Target, an acylphosphatase from Bacillaceae: MNIRIHLKMKGHVQGVGFRQFTQLTAIEYGLTGWVRNCEDGSVEVEVEGPKPRVDTFVSTLRKGPHRFSHVDSVEIAHKSALENDKQFKIQH

Starting binder, a nanobody: EVQLVESGGGLVQPGGSLRLSCAASGRTSSTYAMGWFRQAPGQEREFVALIFLRGGITDYSDSAKGRFTISRDNAKNTVYLQMNSLKPEDTGVYFCAAKESIDGAKEYWGQGTQVTVSS

Modelled complex:
Amino acid sequence: MNIRIHLKMKGHVQGVGFRQFTQLTAIEYGLTGWVRNCEDGSVEVEVEGPKPRVDTFVSTLRKGPHRFSHVDSVEIAHKSALENDKQFKIQH
Amino acid sequence: EVQLVESGGGLVQPGGSLRLSCAASGRTSSTYAMGWFRQAPGQEREFVALIFLRGGITDYSDSAKGRFTISRDNAKNTVYLQMNSLKPEDTGVYFCAAKESIDGAKEYWGQGTQVTVSS
Repeated sequence: MNIRIHLKMKGHVQGVGFRQFTQLTAIEYGLTGWVRNCEDGSVEVEVEGPKPRVDTFVSTLRKGPHRFSHVDSVEIAHKSALENDKQFKIQH
Repeated sequence: EVQLVESGGGLVQPGGSLRLSCAASGRTSSTYAMGWFRQAPGQEREFVALIFLRGGITDYSDSAKGRFTISRDNAKNTVYLQMNSLKPEDTGVYFCAAKESIDGAKEYWGQGTQVTVSS
């Protein structure tokens, strides 16, 4: 069953390759959605696909692209509707 | 196992340029990403630049953007860091790193190459 979630990720997540890591992780797991940097220093993600793959995606993102990035917290909200995105995009 | 050997460091004047090289050997076929990190005396090692080998997508720290370029020579399993407009603040040991898989914790590190920017 496909789900869609919204993530707000806080920590040392900007300027460390995090958005590109997120996009490639989504592609690897066959997921769609988007990622962007927020003005408050956080990274915002919406991701859609099979629940097991979405769960693994979140786990992978918590680890980050390298040991010098650091995810302090993740706020997760489940969306009531799918958007049926065709790809995973980096938004500015 | 992946082995990383950095080269190209040295002493330059402010405003100068250097090109660092990182040669990767061993089991490189599963390498997901390579990058450059630096450490000044008395400071923590910090991210400089990253290249994802699938697709060649790059990213940079704020201090590197516009001055440094990371690139890859696929034929030589070598990653470069072209450093332009160097500043004294860029002084430090530059380490090459490689990450084996997108979801794994395995990271490999070189021994570092010294970059000194001083008049």

The site includes a helical stretch of the target, where hydrophobic F21 and L24 lie among R19, Q20, T25, E28 and Y29. Beside it are the loops G15 to G17 and P65 to F68. Residues are numbered sequentially along each chain, not by an antibody scheme, and every mutation is in the binder.

All structures and binding outcomes here are computed predictions, with nothing measured in an experiment. The starting design cannot be placed reliably on the target, so its contacts are unknown.

Problem 1. In CDR2, F52Y adds a hydroxyl to a ring and R54T removes a positive charge. How does this mutant compare with the start?

Solution. It scores below the start, which remains the best design so far. Its placement is uncertain too, and the effects of the two mutations cannot be separated.

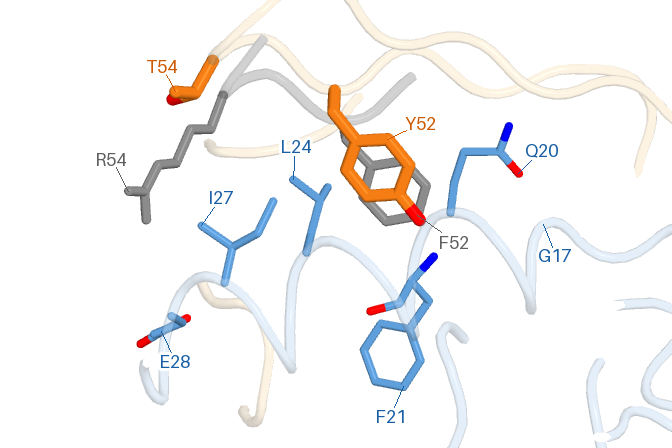
F52Y and R54T near target Q20, F21, L24 and E28, with old side chains gray, new ones orange and target residues blue. In every panel, a dashed line is a polar contact in that particular model; a bond that most other predictions lack is treated as absent in the text.

Problem 2. In CDR3, I102F replaces a branched side chain with a ring, and E107G removes an acidic one. What happens?

Solution. Computed binding goes down, and no dependable binding mode emerges. Glycine may loosen the loop, but either mutation could be responsible.

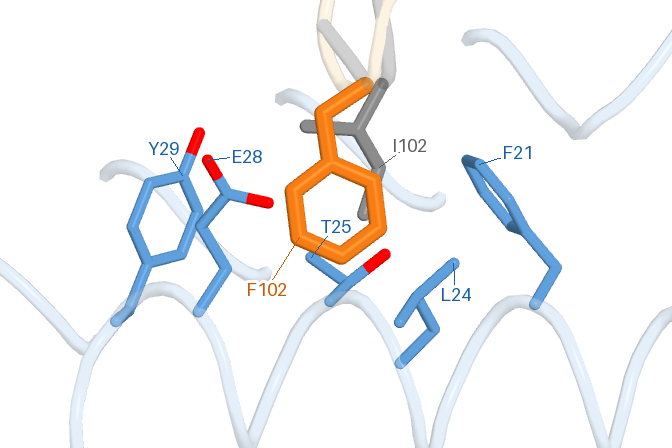
I102F beside target F21, L24, T25, E28 and Y29.

Problem 3. F52Y is paired with D59K, a charge reversal in CDR2. Does the pair help or hurt?

Solution. The mutant comes out behind in the prediction. Its position on the target is unresolved, so contacts offer no explanation.

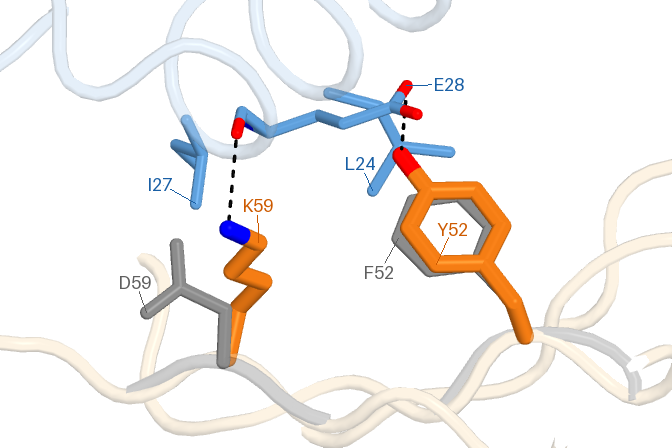
D59K and F52Y near target L24, I27 and E28, with the old binder laid onto the new pose.

Problem 4. D59H, made alone, exchanges the acid for a mostly neutral ring. How does it fare?

Solution. It scores below the start, again without a settled placement. Simply removing the negative charge does not appear to be enough.

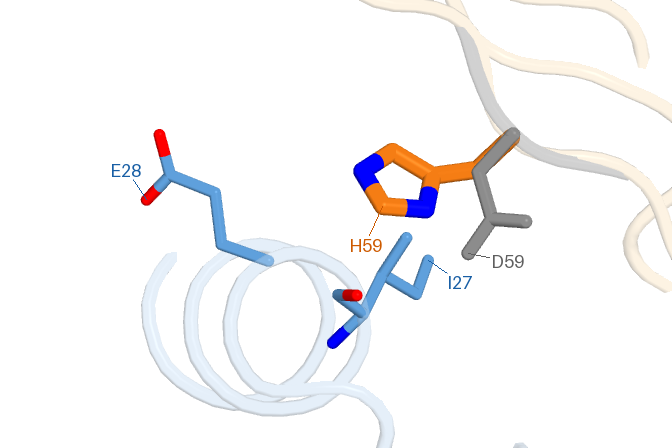
D59H near target I27 and E28, with the old binder superimposed on the new pose.

Problem 5. I57V shortens a CDR2 side chain by one carbon. Does the prediction respond?

Solution. Computed binding stays about level and the docking stays uncertain. The start is retained.

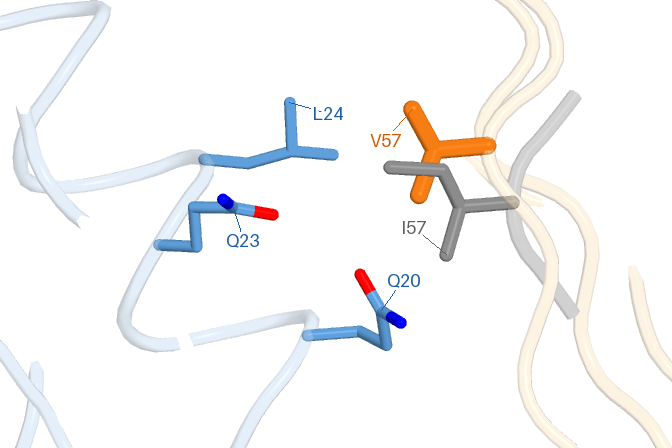
I57V beside target Q20, Q23 and L24.

Problem 6. F52V trades an aromatic ring in CDR2 for a small branched group. What follows?

Solution. Computed binding falls. Neither design has a trustworthy pose to show why.

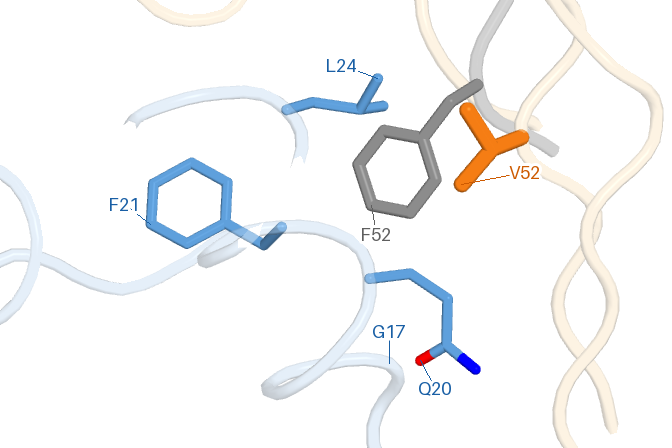
F52V near target G17, Q20, F21 and L24.

Problem 7. I57V is combined with I102Y, which puts a phenol ring in CDR3. Where does this mutant land?

Solution. It lands behind the start in the prediction, with its orientation in doubt. Since I57V alone changes little, I102Y is the likelier cause.

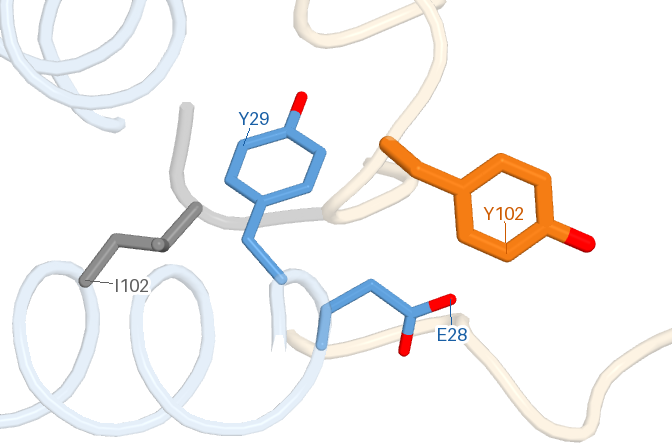
I102Y near target E28 and Y29, with the old binder laid onto the new pose.

Problem 8. E107W replaces a CDR3 acid with a bulky indole. What is the effect?

Solution. The mutant scores below the start. The added hydrophobic surface brings no well-defined interface.

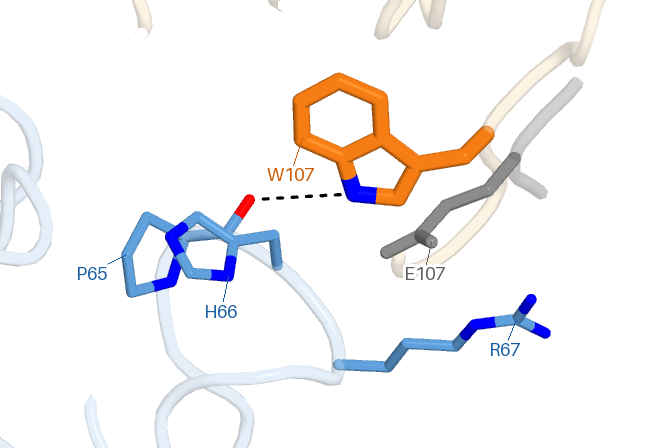
E107W beside target P65, H66 and R67.

Problem 9. F52N puts a small polar amide in place of the ring. Which way does computed binding move?

Solution. It goes down, as it does with valine in this background. There are still no reliable contacts to interpret.

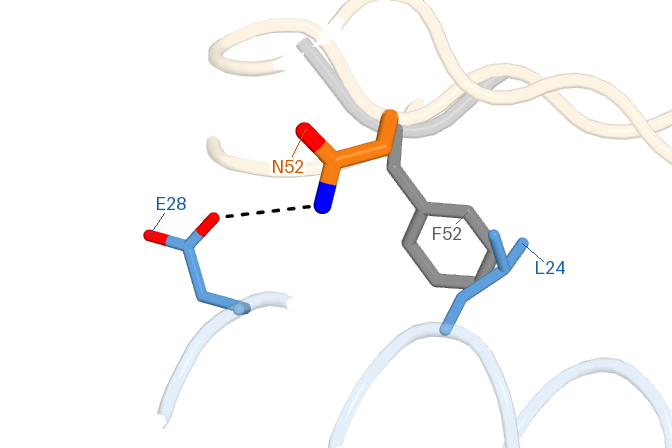
F52N near target L24 and E28, with the old binder superimposed on the new pose.

Problem 10. F52Y comes with I57L, which moves a side-chain branch point. How does this CDR2 pair do?

Solution. It comes out behind in the prediction, with no settled pose. Every mutant containing F52Y has scored below the start, although none isolates that mutation.

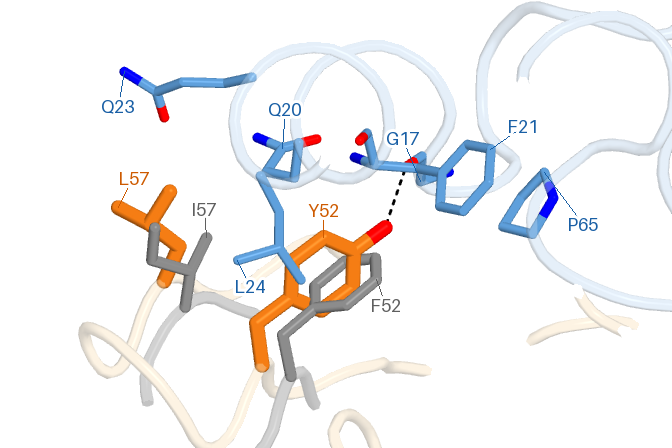
F52Y and I57L near target Q20, F21, Q23 and L24.

Problem 11. In CDR1, Y32F removes the hydroxyl from a tyrosine whose contacts are unknown. What does that do?

Solution. Computed binding goes up, and this becomes the best design so far. The binder now has a defined pose, with F32 against target F21 and L24. A plain ring probably suits this hydrophobic patch because it avoids the cost of burying a hydroxyl.

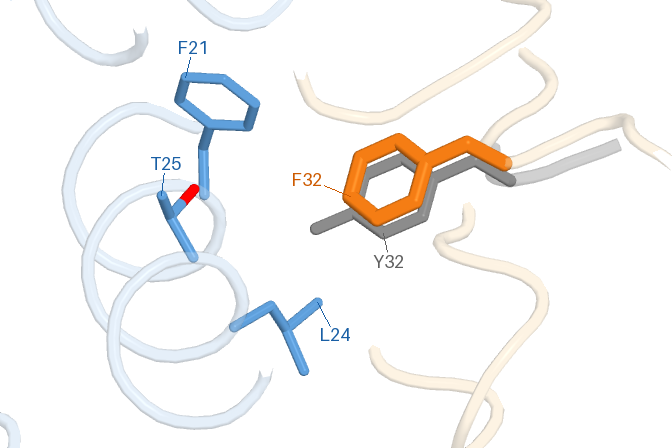
Y32F beside target F21, L24 and T25.

Problem 12. With Y32F carried forward, binder I57 touches target Q20 and L24. What does I57V do here?

Solution. It scores about the same and is not kept. V57 reaches target Q20 but no longer L24, suggesting that this particular contact with L24 contributes little.

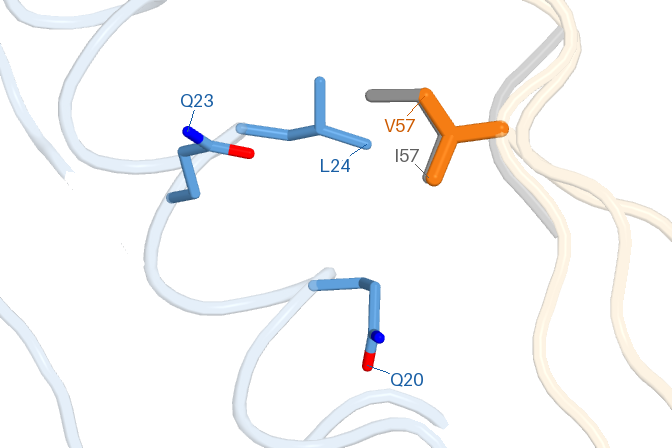
I57V with target Q20, Q23 and L24.

Problem 13. In CDR2, G55 has no consistent target contact, while D59 lies against target G17 and Q20 and hydrogen bonds to the G17 backbone. What comes of G55Y with D59N?

Solution. The mutant comes out ahead in the prediction, and both mutations are carried forward. Y55 rests on target L24. N59 keeps the contacts of the aspartate and adds a hydrogen bond to target Q20, while binder I102 gains contact with target F21.

An amide can donate as well as accept hydrogen bonds, which may suit Q20, and the tyrosine may help cover L24. Neither mutation can be credited alone.

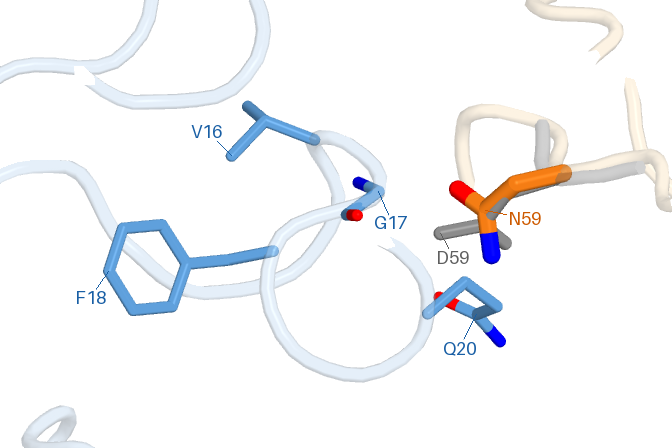
D59N beside target V16, G17, F18 and Q20.

Problem 14. Binder Y55 leans on target L24. How does Y55I, an aliphatic replacement, compare?

Solution. It scores below the best design so far. I55 still touches target L24, but binder I57 loses its contact there. The broader ring may support the local arrangement better, though the contacts do not fully explain the drop.

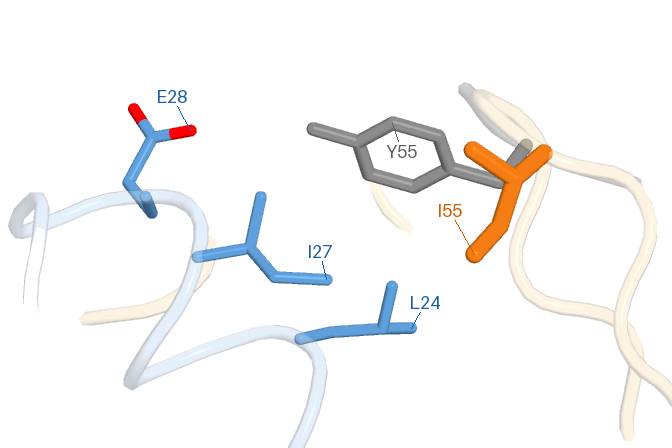
Y55I near target L24, I27 and E28.

Problem 15. Binder F32 now sits against target F21. What happens when F32D puts a carboxylate there?

Solution. Computed binding goes down sharply, and the binder can no longer be placed with confidence. A charge is probably costly beside this hydrophobic patch, consistent with phenylalanine also scoring above the more polar tyrosine.

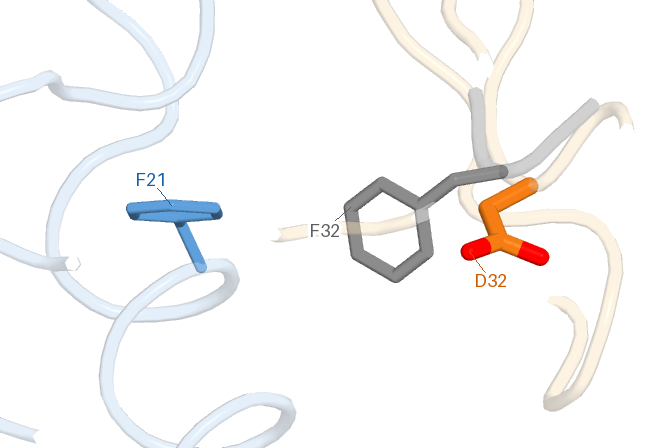
F32D beside target F21.

Problem 16. With Y55 and N59 nearby, binder I57 contacts target Q20 and L24. Does I57V matter in this setting?

Solution. The prediction is essentially unchanged, and I57 stays. Valine reaches both target residues here, so the extra carbon seems dispensable.

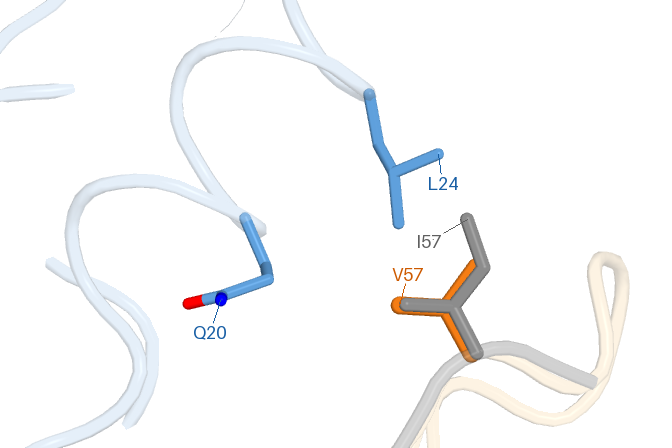
I57V next to target Q20 and L24.

Problem 17. Binder F52 lies against target Q20, F21 and L24. What does F52V do in a design carrying Y32F, G55Y and D59N?

Solution. It scores far above the best design so far and takes its place. The pose shifts, with V52 touching only target L24. In the binder framework, E44 now meets target H12, and F47 contacts target G17 and forms a backbone-to-backbone hydrogen bond with target G15. In exchange, binder F32, F37 and F47 lose contact with target F21, F68 and H66, respectively.

The smaller side chain may let the framework settle against the target loop at G15. The same mutation lowers computed binding in the starting design, so its benefit apparently depends on one or more of the mutations kept since.

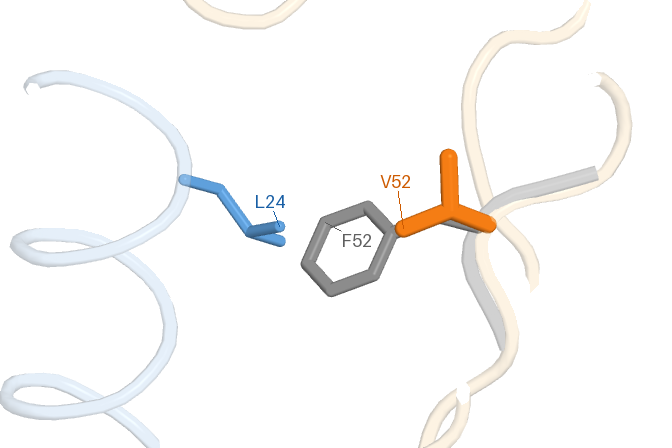
F52V beside target L24, with the old binder laid onto the new pose.

Problem 18. In CDR3, K99 hydrogen bonds to the backbone of target P65. How does K99R, which preserves the charge, fare?

Solution. Computed binding declines. R99 makes the same bond, but binder D103 loses its backbone hydrogen bond to target K63. The larger guanidinium group may nudge CDR3 out of position.

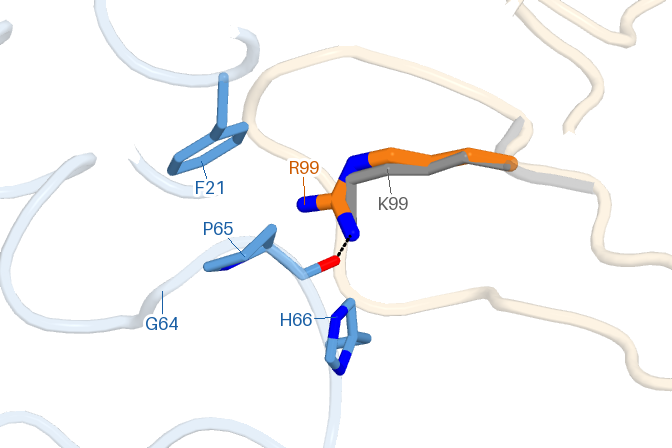
K99R near target F21, G64, P65 and H66.

Problem 19. K99W puts an uncharged indole in place of the lysine that bonds to target P65. What is the result?

Solution. This mutant comes out far behind in the prediction. W99 keeps the hydrogen bond, yet binder L50 parts from target Q20, binder I102 parts from target F21, and the salt bridge between binder D62 and target R19 breaks. As with arginine, added bulk seems to disturb contacts elsewhere, here more widely.

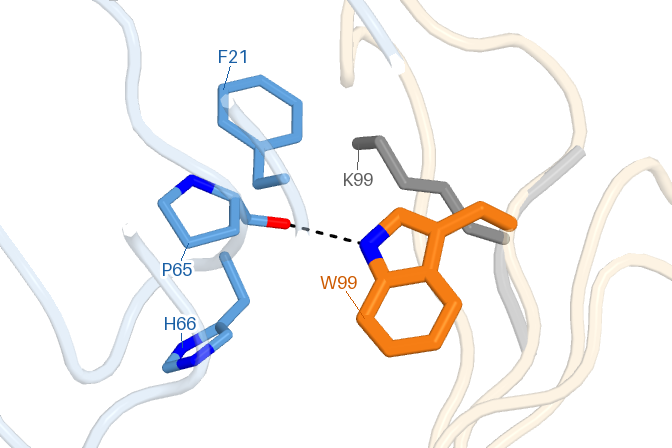
K99W near target F21, P65 and H66.

The best design overall is the mutant from Problem 17, carrying Y32F, F52V, G55Y and D59N. It scores far above the start, and its interface is predicted with confidence.

Final design: EVQLVESGGGLVQPGGSLRLSCAASGRTSSTFAMGWFRQAPGQEREFVALIVLRYGITNYSDSAKGRFTISRDNAKNTVYLQMNSLKPEDTGVYFCAAKESIDGAKEYWGQGTQVTVSS

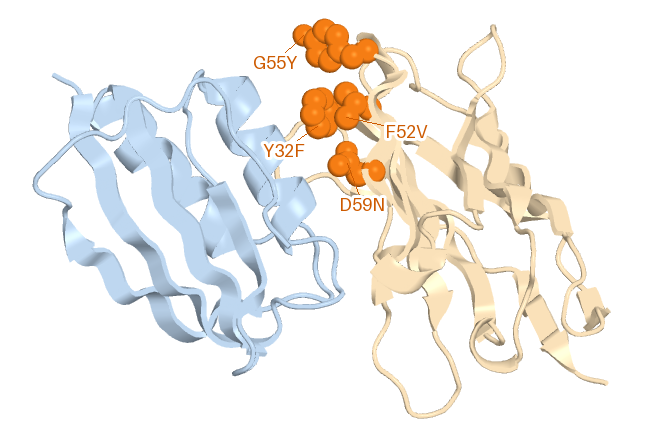
The final complex, with the target pale blue, the binder pale orange and side chains that differ from the start as orange spheres.

The predictions favor a binder that covers the target helix with compact hydrophobic side chains. Binder L50, V52 and I102 converge on target L24, and I102 also reaches F21, T25 and E28. Valine at 52 is favored only with the other retained mutations present. Phenylalanine at 32 and tyrosine at 55 score above the alternatives tried before the pose shifts, although neither is among the final contacts.

Polar groups surround this patch in the model. Binder K99 bonds to the target P65 backbone, and binder D103 to target Y29 and K63. The binder acids D62 and E107 form salt bridges with target R19 and R67, respectively, while binder N59 rests against target Q20.

The framework carries much of the remaining interface. Binder F47 lies along target G15 to G17, binder E44 meets target H12, and binder F37, R45 and W109 together cover target H66 and F68. Mutations do not test these framework contacts.

The predictions tolerate either isoleucine or valine at binder position 57. They disfavor a hydroxyl or an acid at 32, isoleucine in place of tyrosine at 55, and bulkier replacements for lysine at 99, even those that preserve its hydrogen bond.